Target, a helix-turn-helix domain-containing protein from the Telluria group: MEQNIPLVFGKVLRKLRLAAGLTQEELGFAADLQRKYISLLELGTQQPTLTSIVKLSVALKMRPGRILDMMDERELPAERDVGQ

Starting design, an 85-residue minibinder: SEEEDFSPEGQAIIRELSQAVVRAPDEREAARALRRQEREARRKLGPEEAAAAIEHMRGFFRRMMRYMERERRGEVEAEAEEAQQ

Predicted structure:
Amino acid sequence: MEQNIPLVFGKVLRKLRLAAGLTQEELGFAADLQRKYISLLELGTQQPTLTSIVKLSVALKMRPGRILDMMDERELPAERDVGQ
Amino acid sequence: SEEEDFSPEGQAIIRELSQAVVRAPDEREAARALRRQEREARRKLGPEEAAAAIEHMRGFFRRMMRYMERERRGEVEAEAEEAQQ
Repeated sequence: MEQNIPLVFGKVLRKLRLAAGLTQEELGFAADLQRKYISLLELGTQQPTLTSIVKLSVALKMRPGRILDMMDERELPAERDVGQ
Repeated sequence: SEEEDFSPEGQAIIRELSQAVVRAPDEREAARALRRQEREARRKLGPEEAAAAIEHMRGFFRRMMRYMERERRGEVEAEAEEAQQ
């Protein structure tokens, strides 16, 4: 099976941004990225650069590895998935 | 009203706060950045825009402090769970 990396990253980024209660513009200010670029990333129409991932992780106060873990959530142990 | 549109100067003030808050080593330094930028807004912007910018920056600050606390607790919880395995 092929994973669509830009699409999955965009979904995770949107989830994190909304959890922080930020607009795309606010996240852009905090990460020093343009709002339009964040919009394209969240739509999955553009793949993030490594630098952009680091900037976003700084803005969201988390490690870049944490974001990658969330992209692979299907690859994590499934025990919590079936209970609900 | 429309989206909160700020002048280029107002946007620069808000951008500087946003970056300072997320890069601050602790809440005290983030709060100092907020107070500094509030003074800048009052000094440089007209009264209506200054009030709007201050409200925006305070909202951002509170949301980020709450978010950062949740993430810190989540990391602590994950570490405790690993140690018990």

The binder met the site with two helices. Helix 1 lay across target F29 and A30 and reached A59 and K61. Helix 3 covered target A19 through L22, along with E26 and L60 through M62, and formed a salt bridge from binder R63 to target E26. All structures and binding effects described here were computed from modelled interfaces, and none was measured. Each step was compared with the best design so far, called the reference.

The first step made three substitutions in the binder: R to K at position 15, E to G at position 77 and Q to E at position 84. R15 had rested on target F29, while the two loop residues had no lasting contact. The variant was predicted to be a stronger binder and became the reference. K15 kept F29 and added a salt bridge to target D32, and G77 grazed target R66 and M70. The charge pair was a plausible contributor, though its effect was not isolated.

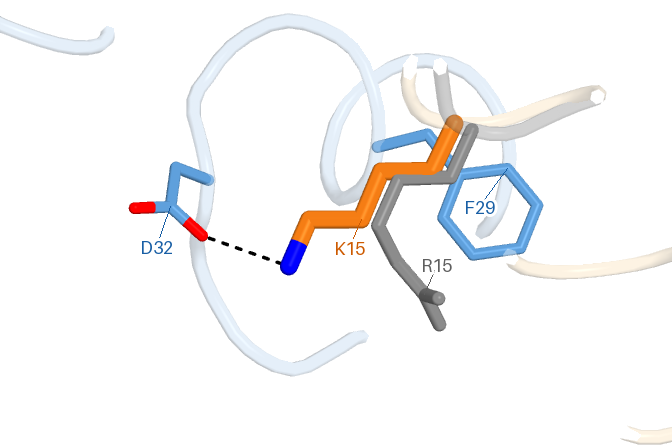
R to K at position 15, with the old side chain gray, the new one orange, and target F29 and D32 blue. Dashes in these pictures mark polar contacts in a single prediction; a bond that most other predictions lack is treated as absent in the text.

The next step changed S to I at position 18 and R to F at position 23. S18 had sat against target F29 and A30, and R23 had brushed A30, V58 and K61. Predicted binding held steady, and the reference stayed. I18 added target E26 and F23 settled on V58, but binder Q19 lost its packing with A30 and binder A24 its backbone hydrogen bond to K61. The gains and losses may have cancelled.

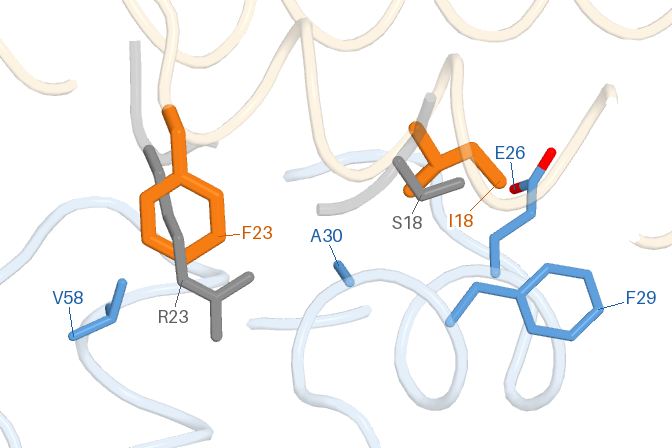
S to I at position 18 and R to F at position 23, with target E26, F29, A30 and V58.

E to L at position 71 replaced a helix 3 glutamate that had leaned on target M62. The change helped predicted binding and was carried forward. L71 lay against target K61 instead. Lysine has a long hydrocarbon stem beneath its charged tip, which probably offered leucine a suitable nonpolar surface.

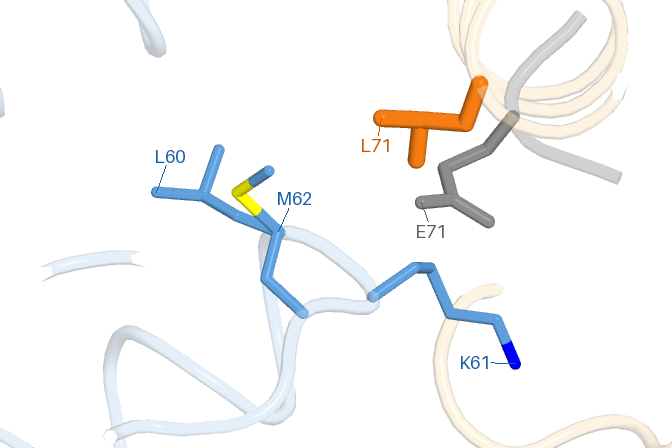
E to L at position 71, with target L60, K61 and M62.

E to Q at position 84 restored the starting residue in the binder's tail, where E84 had no regular partner. In the model this seemed to hurt binding, so E84 stayed. Q84 found no partner either, but the binder shifted, bringing its E4 near the like-charged target E25 and giving its H56 a hydrogen bond to target E26. These mixed, distant changes did not clearly explain the loss.

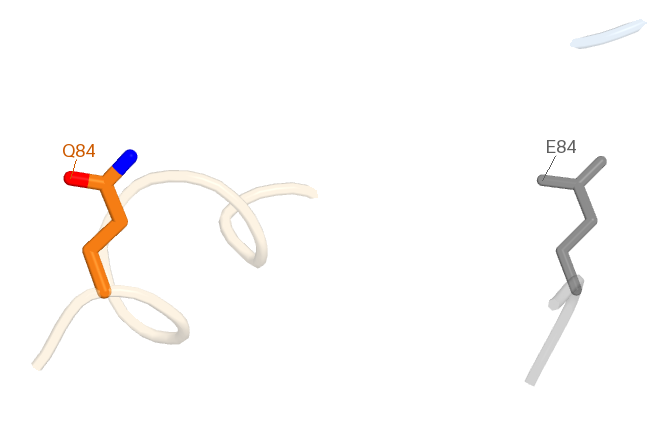
E to Q at position 84, with the old binder overlaid on the new pose and no target residue near enough to draw.

V to Y at position 22 altered a helix 1 residue that nestled against target A30 and A59 and made a backbone hydrogen bond with K61. The variant was predicted to be a far weaker binder than the reference and was dropped. It could not be placed reliably on the target, suggesting that the space around valine was too small for an aromatic ring.

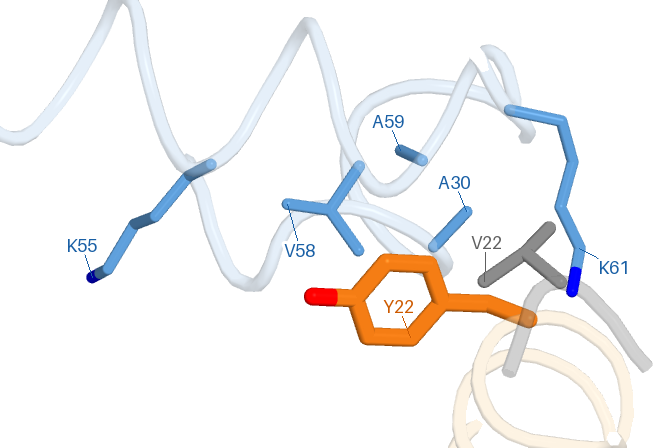
V to Y at position 22, with target A30, K55, V58, A59 and K61.

I to V at position 14 shortened a side chain that touched target F29. Computed binding stayed about level, and the reference kept I14. Valine still reached F29, so the extra carbon of isoleucine appeared to matter little. Binder E4 again came near target E25, here without an evident cost.

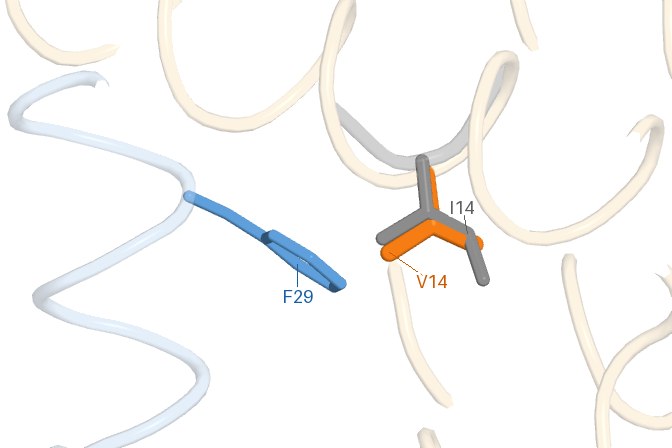
I to V at position 14, with target F29.

The following step combined S to W at position 18, H to N at position 56 and M to E at position 68. S18 had contacted target F29 and A30, H56 had met E26, and M68 had lain along K61. The combination hurt predicted binding severely and was set aside. W18 pressed on target E26 and F29, N56 had no stable contact, and E68 gained a salt bridge to K61. The binder also moved, separating its I14 from target F29 and its K15 from D32. Tryptophan's bulk may have displaced helix 1, although any of the three substitutions could have contributed.

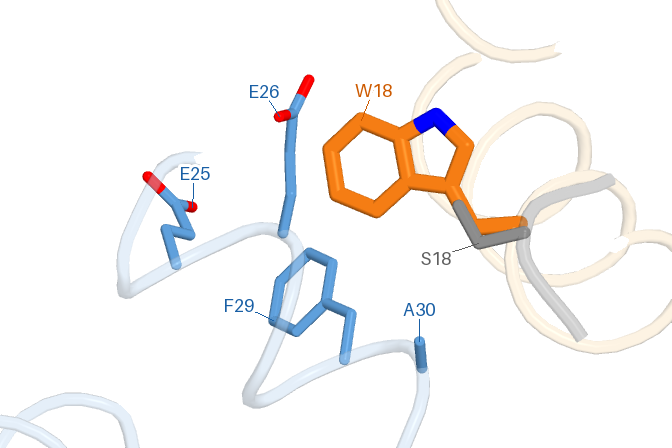
S to W at position 18, with target E25, E26, F29 and A30.

K to L at position 15 was paired with Y to L at position 67. K15 had engaged target F29 and D32, while Y67 had covered A19, A20 and L60 and hydrogen-bonded to the L60 backbone. The pair seemed to hurt modelled binding greatly and was not kept. No dependable binding arrangement emerged. A leucine side chain can supply neither the salt bridge nor the hydrogen bond, so either loss might have mattered.

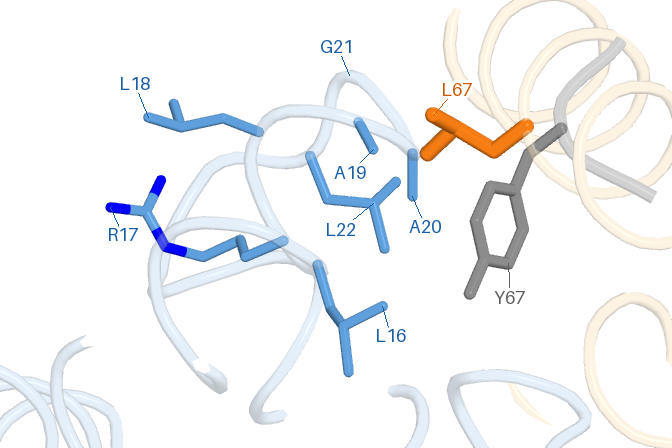
Y to L at position 67, with the variant overlaid on the earlier pose beside target L16 through L22.

F to H at position 60 exchanged a helix 3 ring that rested on target L22 and E26. This gave a much weaker predicted binder, and F60 stayed. The model found no convincing placement for the variant. Histidine is smaller and more polar than phenylalanine, and probably made a poor cover for L22 and the carbon stem of E26.

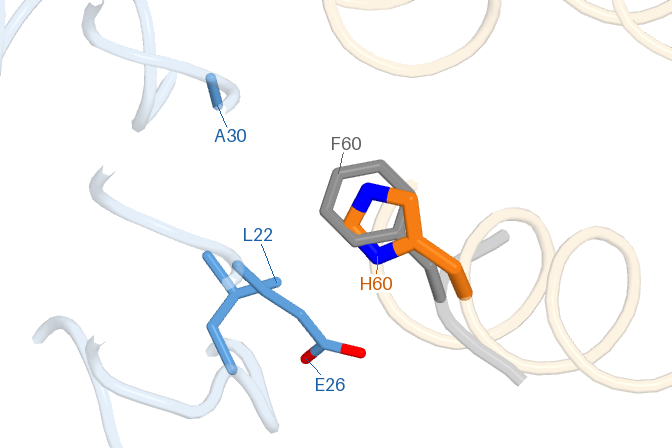
F to H at position 60, with target L22, E26 and A30.

V to I at position 22 added one carbon to the valine beside target A30, A59 and K61. Predicted binding deteriorated sharply, and the reference was unchanged. I22 retained those contacts and reached target V58, but binder A24 lost its backbone hydrogen bond to K61. Even this small enlargement may have propped the adjoining loop away from the target, so an added contact need not mean a better fit.

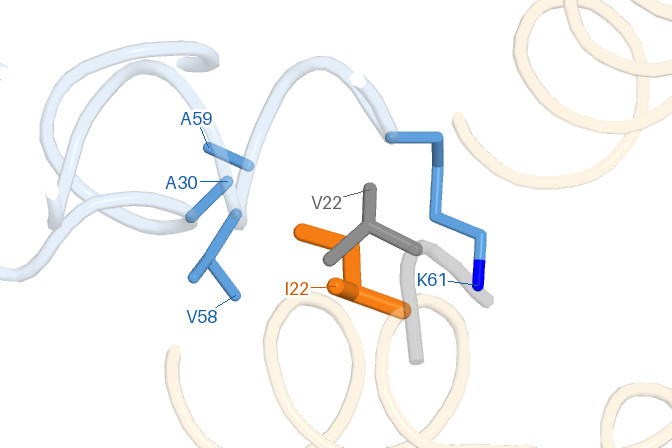
V to I at position 22, with target A30, V58, A59 and K61.

Near the binder's N-terminus, E to R at position 2 came with E to L at position 3. E2 had no consistent contact, and E3 had only skimmed target E25 and R35. The change helped computed binding, and both substitutions entered the reference. R2 lightly touched target E25, while L3 made a backbone hydrogen bond with E25 and tucked against E25, E26 and F29. Removing two negative charges near an acidic patch and adding nonpolar packing probably both counted, even though binder E4 now sat close to E25.

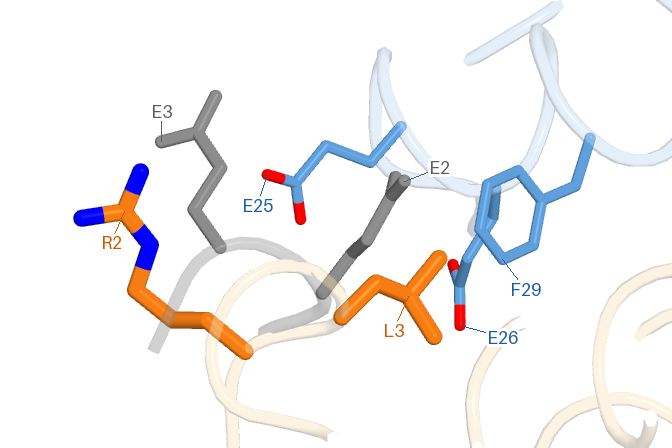
E to L at position 3 and E to R at position 2, with the old binder overlaid on the new pose beside target E25, E26 and F29.

Next came Q to E at position 19 and V to N at position 76. Q19 had hydrogen-bonded to the backbone of target F29 and touched A30, and V76 had grazed L16 and A19. The pair appeared very damaging to predicted binding and was discarded. E19 sat near the negative target D32, and N76 had no lasting partner. Glutamate cannot donate a hydrogen bond as glutamine does, so trading that bond for repulsion was a likely cause, though position 76 was not tested separately.

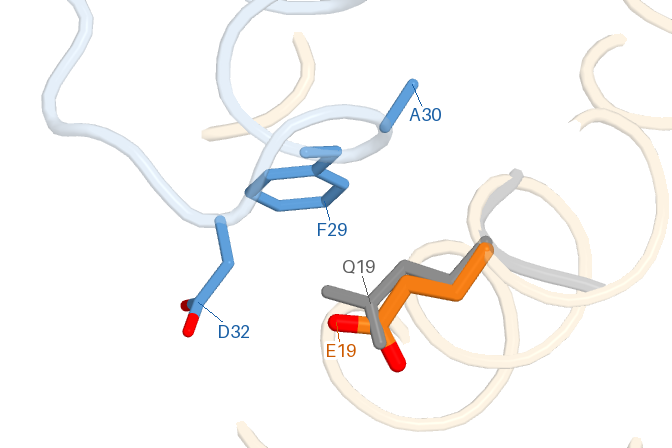
Q to E at position 19, with target F29, A30 and D32.

Another step changed E to K at position 79, A to P at position 83 and E to L at position 84. None of these tail residues had held the target. The variant was predicted to bind comparably to the reference and was not adopted. Binder K79 made glancing contact with the target's own E79, and the other two remained free, consistent with a tail largely outside the interface.

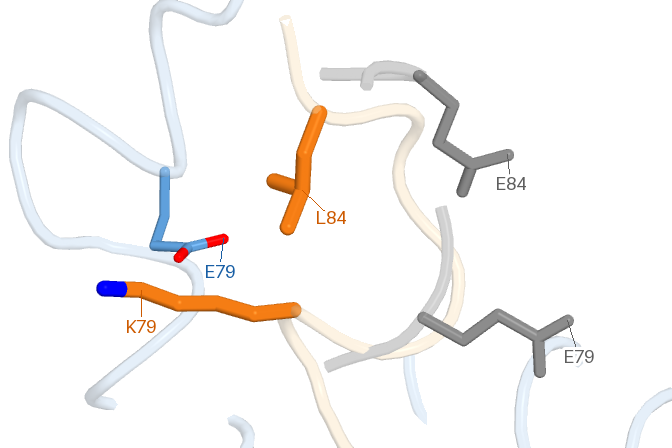
E to K at position 79 and E to L at position 84, with the old binder overlaid on the new pose and target E79 drawn.

L to A at position 3 was combined with L to F at position 71. L3 had contacted target E25, E26 and F29, and L71 had rested on K61. Modelled binding deteriorated, so both leucines stayed. A3 kept the backbone hydrogen bond and its contact with E25 and F29 but lost E26, while F71 added target M62. Reduced packing at position 3 could explain the decline, but so could a less suitable shape at position 71.

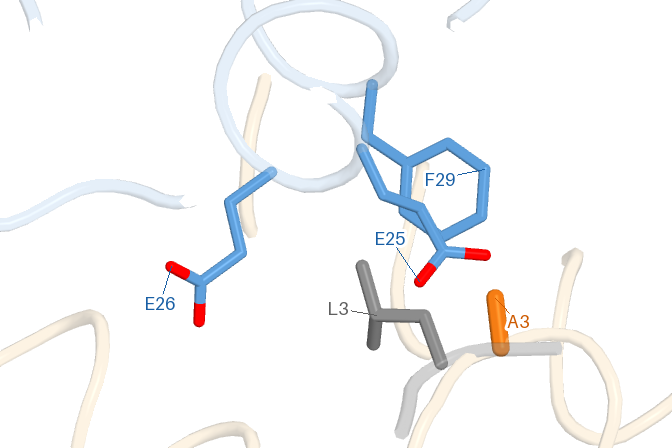
L to A at position 3, with target E25, E26 and F29.

A to V at position 83 and E to D at position 84 replaced two tail residues without stable target contacts. The change was neutral for predicted binding, and the reference stood. Neither new residue engaged the target, which was probably why so little changed.

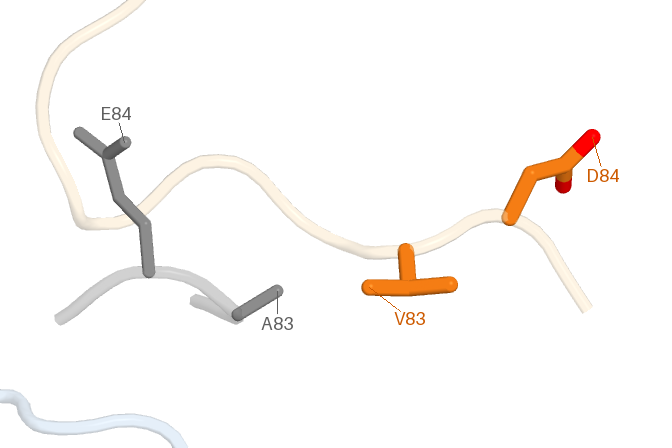
E to D at position 84 and A to V at position 83, with the old binder overlaid on the new pose and no target residue near enough to draw.

In helix 3, H to Y at position 56 accompanied R to I at position 70. H56 had touched and hydrogen-bonded to target E26, and R70 had hydrogen-bonded to the backbone of A19. This seemed to hurt computed binding, and neither substitution was kept. Y56 preserved both interactions with E26, but I70 lost hold of the target. Binder I14 and S18 also lost their packing with target F29, as did K15 with D32. The missing hydrogen bond or the larger ring may have disturbed how both helices sat.

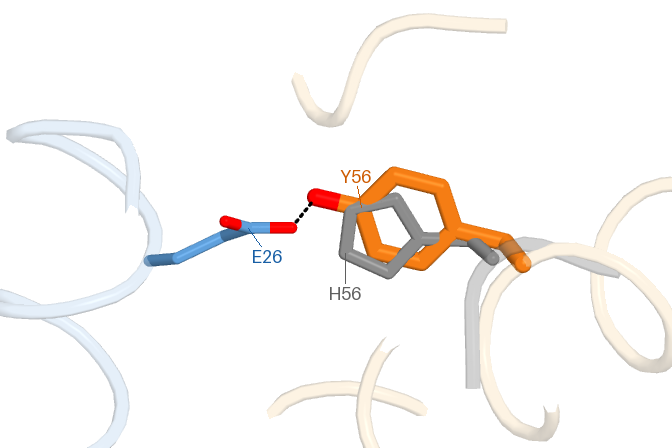
H to Y at position 56, with target E26.

V to W at position 22 again replaced the valine that met target A30, A59 and K61. The variant was predicted to be a far weaker binder, and V22 remained. No trustworthy pose was obtained. As with tyrosine and isoleucine, the likeliest reason was too much bulk in a tight space.

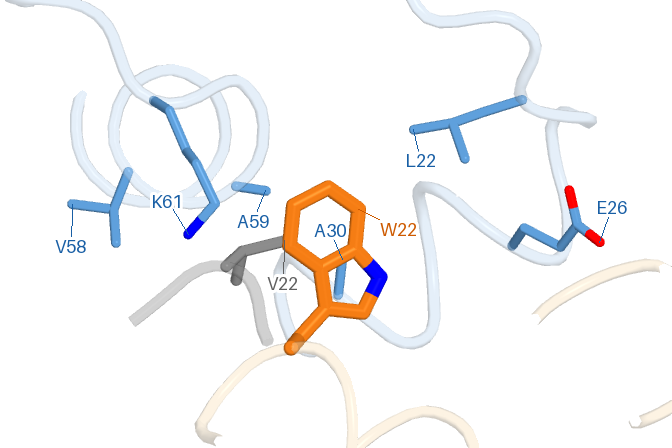
V to W at position 22, with target L22, E26, A30, V58, A59 and K61.

The best design overall carried R2, L3, K15, L71, G77 and E84, and was predicted to bind far better than the start, with a confidently modelled interface.

Its sequence: SRLEDFSPEGQAIIKELSQAVVRAPDEREAARALRRQEREARRKLGPEEAAAAIEHMRGFFRRMMRYMERLRRGEVGAEAEEAEQ

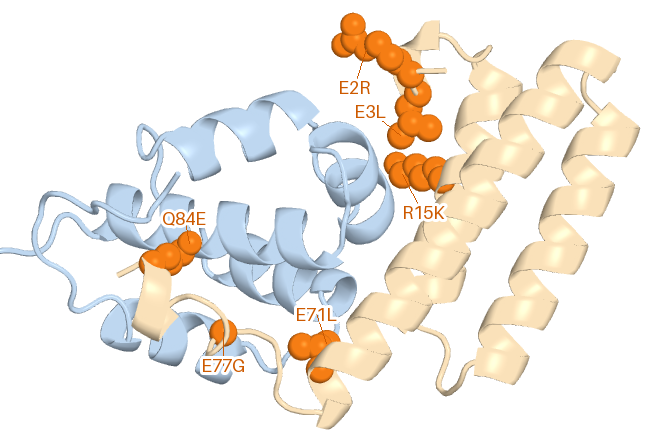
The whole final complex, with the target pale blue, the binder pale orange, and side chains that differ from the start as orange spheres.

Against this target, the predictions favored close nonpolar packing edged with hydrogen bonds and complementary charges. On binder helix 1, that meant valine at position 22 against target A30 and A59, a branched nonpolar residue at position 14 against F29, a hydrogen bond donor such as glutamine at position 19, and lysine at position 15 near target D32. On helix 3, they favored phenylalanine at position 60 over target L22 and leucine at position 71 along K61. The best design also kept binder H56 and R63 paired with target E26, and Y67 and R70 bonded to the target backbone. At the N-terminus, arginine at position 2 and leucine at position 3 suited the patch around target E25 better than two glutamates.

The preferences at positions 22, 60 and 71 were the clearest, because they came from single substitutions, whereas most others rested on combined changes. The predictions argued against enlarging position 22, making position 60 polar, placing an acid beside target D32, or giving up hydrogen bonds to the target backbone. Varying the far end of the tail alone brought no predicted gain.